Substitutions in an antibody Fv against a Corynebacterium Nudix hydrolase

The Fv covered a surface of the Corynebacterium Nudix hydrolase domain-containing protein where strands, loops and helices met, mixing nonpolar side chains with many acidic and hydroxyl-bearing ones. All structures and binding effects here were predicted by computation, and none was measured in a laboratory.

Target sequence: MSENPTSPSSTADISEIVAIVLRDTHGRVLVIRATSTPEFVLPFGSIDTTIDPARAAQLIAHEAVRAVIDMSKLRRLATYVSSAANGAPETIHAHVYVYEEEISVAHPDKEIAELAWVDPAAPDVEIAPLLKERVFPAL

Starting Fv: VH: EVKLVESGGGLVKPGGSLKLSCTASGITVRFNIISWVRQIPEKRLEWVASIRSLLSTNYPDSVKGRFTISRDNVRNILYLQMSSLRSEDTALYYCARLPKRGYWGQGTLVTVSS VL: DIVMTQAAFSNPVTLGTSASISCRSTKSLLNEYGIIALYWYLQKPGQSPQLLIYQVSNRASGVPDRFSSSGSGTDFTLRISRVEAEDVGVYYCAQNLNGLWTFGGGTKLEIK

Folding the sequences together gives this model.
């Protein structure tokens, strides 16, 4: 017998992710797409609550695109709250960081089908709504 | 509601291989850190693998090089590929989201015996 | 590896009284961000483990307030006030200081 029934009205299932804005010398933003989805997103990853989100952003940059970044040049942009795609009941808390230095090289991890550098004012690929509507305008 | 369901356990000879599956619903495996934890009957729990959103993986020394965790984001399934199995790998294998808001499946039994 | 040590059995308790379960680690579980990576799980008979307490003092959603936990450094205690019959099971402490989980051997709570 479970002693811990979840109250559906007061307890949302929360997934914590960290995402990072990386720019090239033309001010374009690096976005990535997995094989299974048409939308481009920022490089991101799940975090353990025992790791500093800024440190996680550094790790994600390296894991996703092999970018080596200087922690002193990271700036926290905001935390965005959204619903998970596909109707899953979980809530996503996305902690977004901006890297304040340009990068010149990105080597996508194997799970990444495609990477693109996009003008945040006029993106030319299909961008996830959170990125298009919330993150890009705040840059 | 979160649901994690393990499958693929069974009897295997020492030195053999087995692939476990963990089917998730109510959470998205890409947005969560999902782990495999095993329990030898009437004994302690032992963590054996974790995978992060971008395929970064962690293992304890006891299984490193023999076990591989992987993920299918489309089907929302995690896998544990086990090879070079030994009798001490006999255990009930759980799929779990750890640590905060943790959730565990019911487990799938792996028996390694000659 | 960080070893987590628990006694295999608690002292038997009478329903309605308090119980305490101790856990000790071989290394401080305080990380560089001030978070103590200590967790308590309950495994009731025939069930999967379930989270009770995270990061020493935070009760997981739906856990009654008669469960509490304290400790620092390497010594930790789970307390259960007014023990009920459904509290029977094995209690595990666990650590995740650096993403490399280890669990204690478990402490079985017994009712007189």
């Amino acid at each position: 017998m479970s002693e811990n029934p979840t109250s559906p009205s007061s307890t949302a299932d929360i997934s914590e992710i960290v995402a990072i804005v990386l720019r090239d010398t033309h001010g374009r933003v690096l976005v990535i797409r997995a094989t299974s989805t048409p939308e481009f997103v920022l490089p991101f990853g799940s975090i353990d609550t025992t790791i500093d989100p800024a440190r996680a952003a550094q790790l994600i940059a390296h894991e996703a695109v092999r970018a080596v970044i200087d922690m002193s040049k990271l700036r926290r942009l905001a935390t965005y709250v959204s619903s998970a795609a596909n109707g899953a009941p979980e809530t996503i808390h996305a902690h977004v960081y901006v890297y304040e230095e340009e990068i010149s090289v990105a080597h996508p991890d194997k799970e990444i089908a495609e990477l693109a550098w996009v003008d945040p004012a006029a993106p030319d690929v299909e961008i996830a709504p959170l990125l298009k509507e919330r993150v890009f305008p705040a840059l | 509601e979160v649901k994690l369901v393990e499958s693929g356990g069974g009897l295997v000879k020492p030195g053999g291989s087995l692939k476990l599956s963990c089917t998730a619903s109510g959470i998205t495996v890409r947005f969560n850190i999902i782990s495999w934890v095993r329990q030898i009957p009437e004994k302690r729990l032992e963590w054996v693998a974790s995978i992060r959103s971008l395929l970064s993986t962690n293992y304890p020394d006891s299984v490193k090089g023999r076990f591989t965790i992987s993920r299918d984001n489309v089907r929302n399934i995690l896998y544990l590929q086990m090879s070079s199995l030994r009798s001490e790998d006999t255990a009930l294998y759980y799929c779990a989201r750890l640590p905060k808001r943790g959730y565990w499946g019911q487990g799938t039994l792996v028996t390694v015996s000659s | 590896d960080i070893v987590m040590t628990q006694a295999a059995f608690s002292n038997p308790v009478t329903l309605g009284t308090s119980a305490s379960i101790s856990c000790r680690s071989t290394k401080s579980l305080l990380n560089e961000y001030g978070i103590i990576a200590l967790y308590w799980y309950l495994q009731k008979p025939g069930q999967s483990p379930q989270l009770l307490i995270y990061q020493v003092s935070n009760r997981a959603s739906g856990v009654p307030d008669r469960f509490s936990s304290s400790g620092s450094g390497t010594d930790f205690t789970l307390r259960i006030s007014r023990v009920e019959a459904e509290d029977v099971g094995v209690y595990y402490c666990a650590q995740n200081l650096n993403g490399l989980w280890t669990f204690g051997g478990g402490t079985k709570l017994e009712i007189k």

Numbering ran sequentially along each chain. Binder residues are marked VH or VL, and unmarked residues belong to the target. Each step was compared with the baseline, the best design up to that point.

1. VH T28N with VH L55F was predicted to be advantageous and became the baseline. In CDR-H1, VH Asn28 kept the threonine's hydrogen bonds to Glu90. In CDR-H2, VH Leu55 had packed against Glu111, whereas the phenylalanine also reached Ala64 and Asp109. The broader ring may have outweighed losses elsewhere, including the salt bridge from VH Arg71 to Glu111, though neither substitution was tested alone.

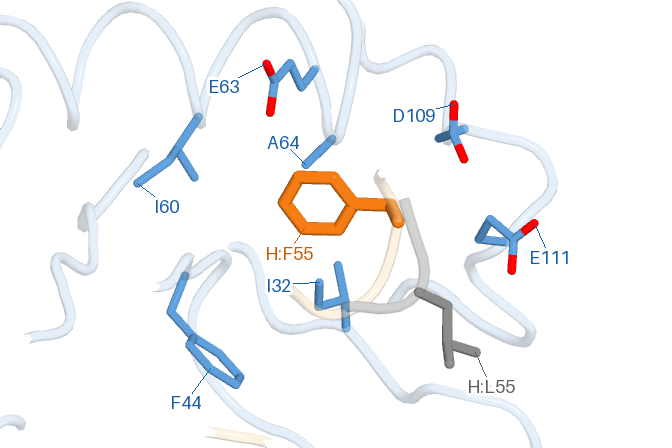
VH L55F near Ile60, Ala64, Asp109 and Glu111, with the old side chain gray, the new one orange and target residues blue. Only one of the repeated predictions is pictured each time, with dashes for its possible hydrogen bonds; only those that persist from model to model count as bonds in the text.

2. The calculation favored VH R52K with VL Y33R, and both were kept. VH Arg52 had bonded to Ser46 and paired with Glu63, while the lysine only grazed Ser46 in this model. In CDR-L1, VL Tyr33 had rested against Arg55; the arginine instead hydrogen-bonded to the backbone of Thr49 and Ile51 and packed against Ile51 and Asp52. A long, positive hydrogen-bond donor plausibly suited this acidic loop.

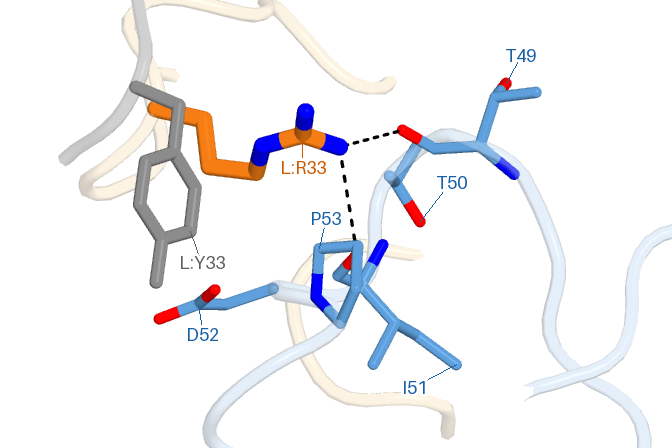
VL Y33R beside Thr49, Thr50, Ile51, Asp52 and Pro53.

3. VH R30E with VH G102D was expected to help, and the pair was carried forward. VH Arg30 had by then only brushed Thr37, Phe44 and Ser46, whereas the glutamate packed on Phe44. VH position 102, in CDR-H3, made no lasting contact either way. VH Leu54 gained Glu111 and Ile112 and VH Phe55 gained Ile60, suggesting a better-seated CDR-H2.

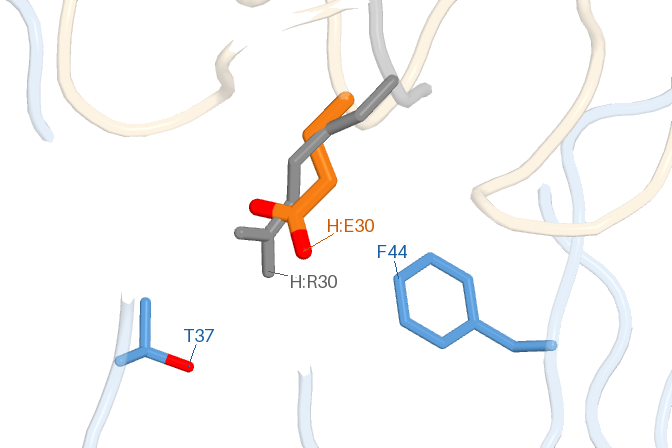
VH R30E with Thr37 and Phe44.

4. VH F31Y with VL E32D was expected to hurt, so the baseline stood. VH Phe31 had packed among Ile17, Phe44 and Ile92. Tyrosine reached Ala84 and hydrogen-bonded to the Ala85 backbone but lost Ile17, perhaps because its hydroxyl drew the ring away from that nonpolar patch. Neither acid at VL position 32 held a target contact.

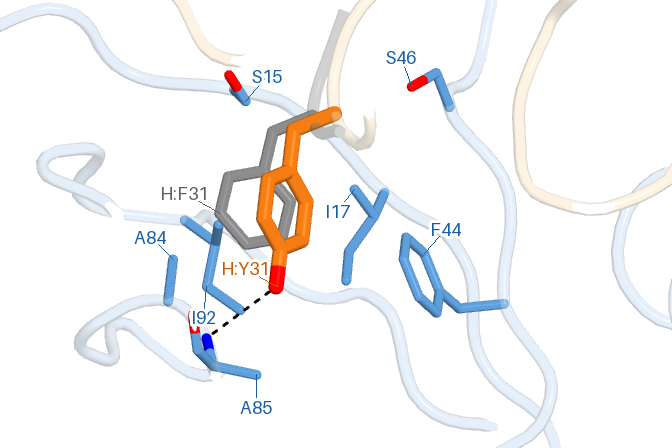
VH F31Y among Ile17, Phe44, Ala84, Ala85 and Ile92.

5. For VH T57S the predicted effect was positive, and it entered the baseline. Neither side chain at this CDR-H2 position touched the target consistently, so the contacts did not explain the gain.

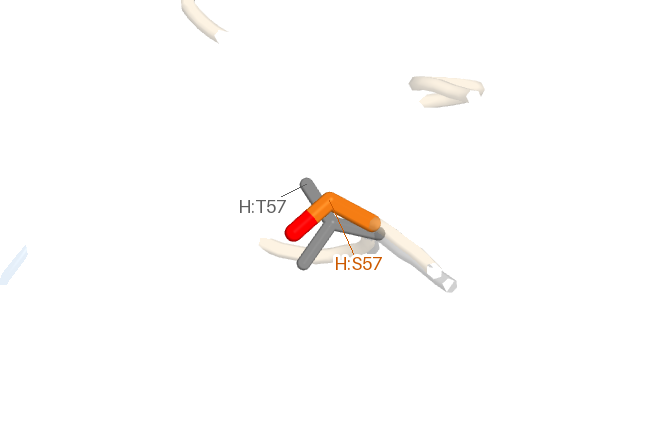
VH T57S, with no target residue near enough to be drawn.

6. VH F31S with VH F55W was strongly disfavored by the calculation and was dropped. VH Ser31 kept the backbone bond to Ser46 and added a hydrogen bond to Glu90, but gave up Ile17, Phe44 and Ile92. VH Trp55 retained the phenylalanine's partners and added Pro43, Phe44 and Ile112, while VH Leu54 lost Glu111 and Ile112. The uncovered nonpolar patch, crowding by the larger ring, or both could have been responsible.

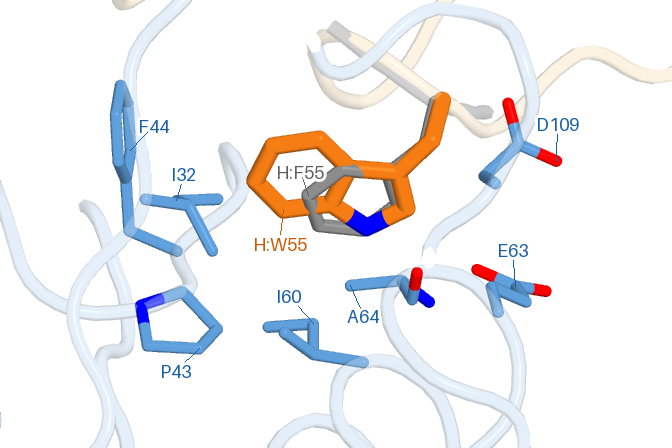
VH F55W among Ile32, Pro43, Phe44, Ile60, Glu63, Ala64 and Asp109.

7. With VH S56K and VL Q55Y, the Fv was expected to be a weaker binder, and neither was kept. VH Ser56 had hydrogen-bonded to Glu63; lysine merely lay against it, forming no salt bridge. In CDR-L2, VL Tyr55 preserved the bond to Thr49 and added packing on Thr50, but VL Asn96 lost its bond to Asp48. The added bulk apparently did not repay the lost hydrogen bonds.

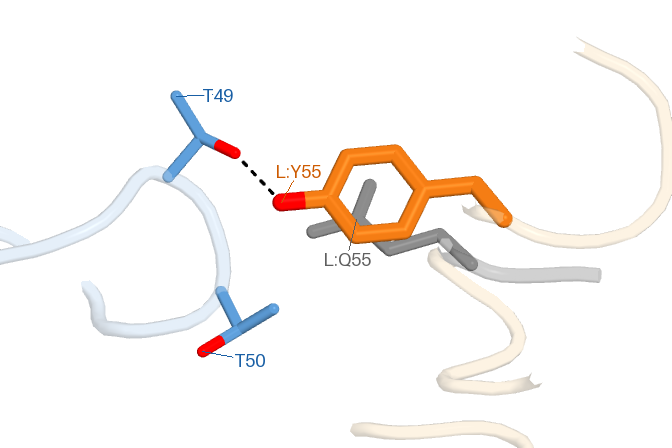
VL Q55Y beside Thr49 and Thr50.

8. VH S53G with VL Y54H was predicted to be severely damaging and was discarded. VH position 53 barely met the target around Gly45 before or after, and framework position VL 54 had no steady contact. VH Leu54 lost Ala34 and Glu111, and VH Phe55 shifted from Ile60 toward Glu111 and Ile112. Glycine may have loosened CDR-H2, but direct contacts explained little.

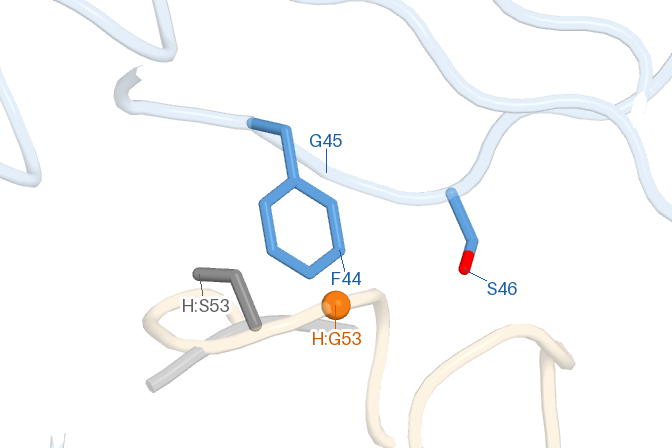
VH S53G near Phe44, Gly45 and Ser46.

9. VL N58K was predicted to be tolerated, with essentially no change, and the baseline was retained. Neither residue at this CDR-L2 position engaged the target, although the bond from VL Gln55 to Thr49 disappeared.

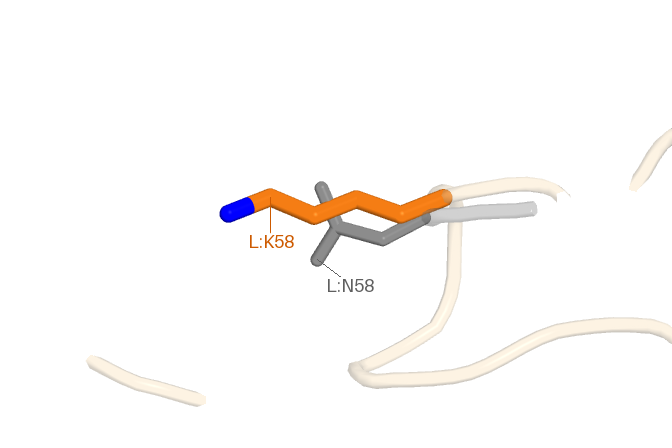
VL N58K, with no target residue within drawing range.

10. VH F55L with VL N96R had a large negative predicted effect and was not adopted. VH Phe55 had spanned Ile32, Ile60, Glu63, Ala64 and Asp109, but leucine reached only Ala64. In CDR-L3, VL Arg96 turned the hydrogen bond to Asp48 into a salt bridge. Lost packing seemed the likelier cause, in keeping with step 1, although the arginine could have contributed.

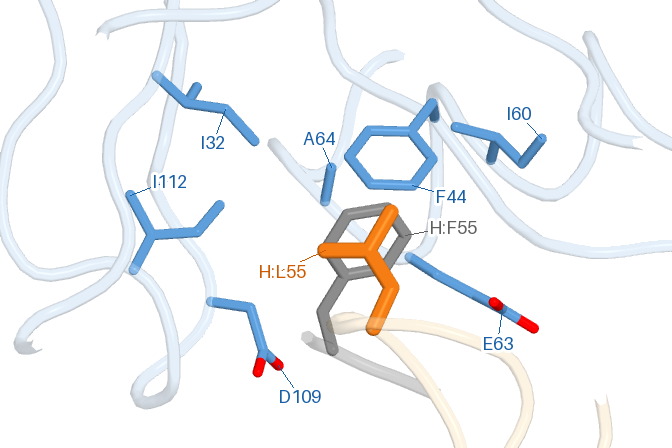
VH F55L with Ile32, Ile60, Glu63, Ala64 and Asp109.

11. VH E30D with VH F31Q was expected to hurt badly, leaving the baseline in place. The shorter VH Asp30 only skimmed Phe44, where glutamate had packed. VH Gln31 held Ile92 and the backbone bond to Ser46 but lost Ile17 and Phe44. Together they probably left the nonpolar patch poorly covered.

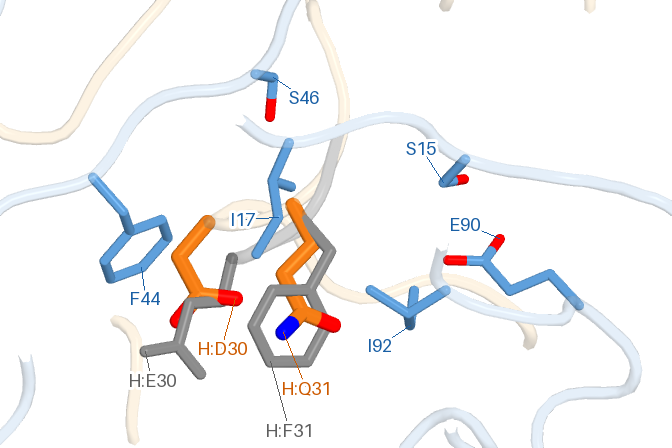
VH E30D and VH F31Q near Ile17, Phe44, Ser46, Glu90 and Ile92.

12. The calculation strongly disfavored VH G26S with VH K52D, and both were set aside. VH position 26 stayed marginal near Ala88 and Pro89. In the baseline model, VH Lys52 had packed on Ser46 and bonded to it backbone to backbone; aspartate kept neither interaction, and VH Leu54 lost Ala34, Glu111 and Ile112. A short, negative side chain may have been unwelcome near Glu63.

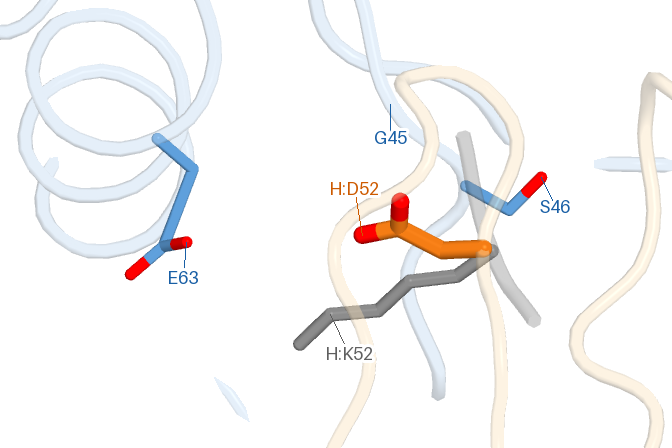
VH K52D with Gly45, Ser46 and Glu63.

13. VH F55K gave a design expected to be a much weaker binder, and it was rejected. Lysine formed a salt bridge with Asp109 and packed on Glu111, but abandoned the ring's contacts with Ile32, Ile60, Glu63 and Ala64 and approached the like-charged Arg66. This lone substitution suggested that the site valued nonpolar packing above charge pairing.

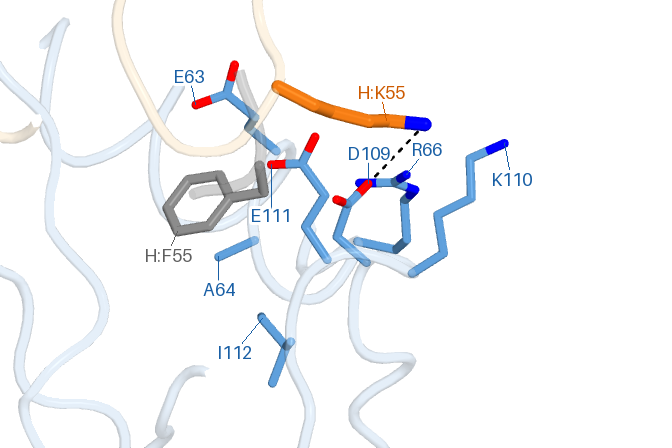
VH F55K near Glu63, Ala64, Arg66, Asp109 and Glu111.

14. VH I33H was predicted to be highly damaging and was not kept. VH Ile33 had packed on Ser46 and Ile47. Histidine did so too, reached Asp48 and hydrogen-bonded to Ser46, but VH Phe31, Asn32 and Lys52 all lost their backbone bonds to Ser46. The polar ring appeared to displace the network around it.

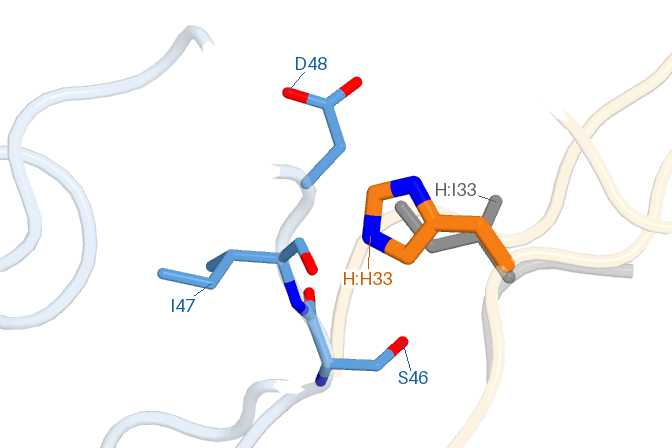
VH I33H against Ser46, Ile47 and Asp48.

The best design was the baseline from step 5, carrying VH T28N, R30E, R52K, L55F, T57S and G102D with VL Y33R. The calculation favored it greatly over the start and modelled its interface with confidence.

Final Fv: VH: EVKLVESGGGLVKPGGSLKLSCTASGINVEFNIISWVRQIPEKRLEWVASIKSLFSSNYPDSVKGRFTISRDNVRNILYLQMSSLRSEDTALYYCARLPKRDYWGQGTLVTVSS VL: DIVMTQAAFSNPVTLGTSASISCRSTKSLLNERGIIALYWYLQKPGQSPQLLIYQVSNRASGVPDRFSSSGSGTDFTLRISRVEAEDVGVYYCAQNLNGLWTFGGGTKLEIK

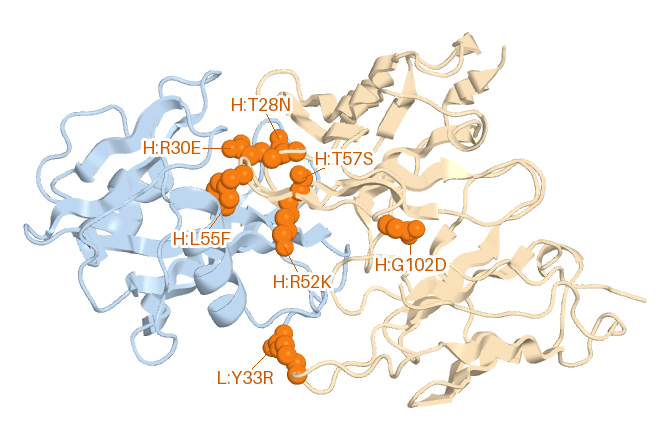
The final complex, with the target pale blue, the binder pale orange and side chains changed from the start as orange spheres.

Overall, the predictions favored phenylalanine at VH 31 over Ile17, Phe44 and Ile92, and at VH 55 against Ile32, Ile60 and Ala64, flanked by VH Glu30 and Leu54. They favored nonpolar VH Ile33, which left intact the backbone bonds from VH Phe31, Asn32 and Lys52 to Ser46. Around this core, the preferred design offered hydrogen-bond donors: VH Asn28 and Asn32 to Glu90, VH Ser56 to Glu63, VH Arg97 and Tyr103 to Asp13, and VL Asn31, Arg33, Gln55 and Asn96 to the loop from Asp48 to Asp52.

The clearest substitutions to avoid were lysine at VH 55 and histidine at VH 33, each tested alone. More polar residues at VH 31, leucine or tryptophan at VH 55, aspartate at VH 30 or 52 and glycine at VH 53 were disfavored only in pairs, so their individual costs remained uncertain. Despite the target's acidity, the predictions did not reward new salt bridges that came at the expense of aromatic packing.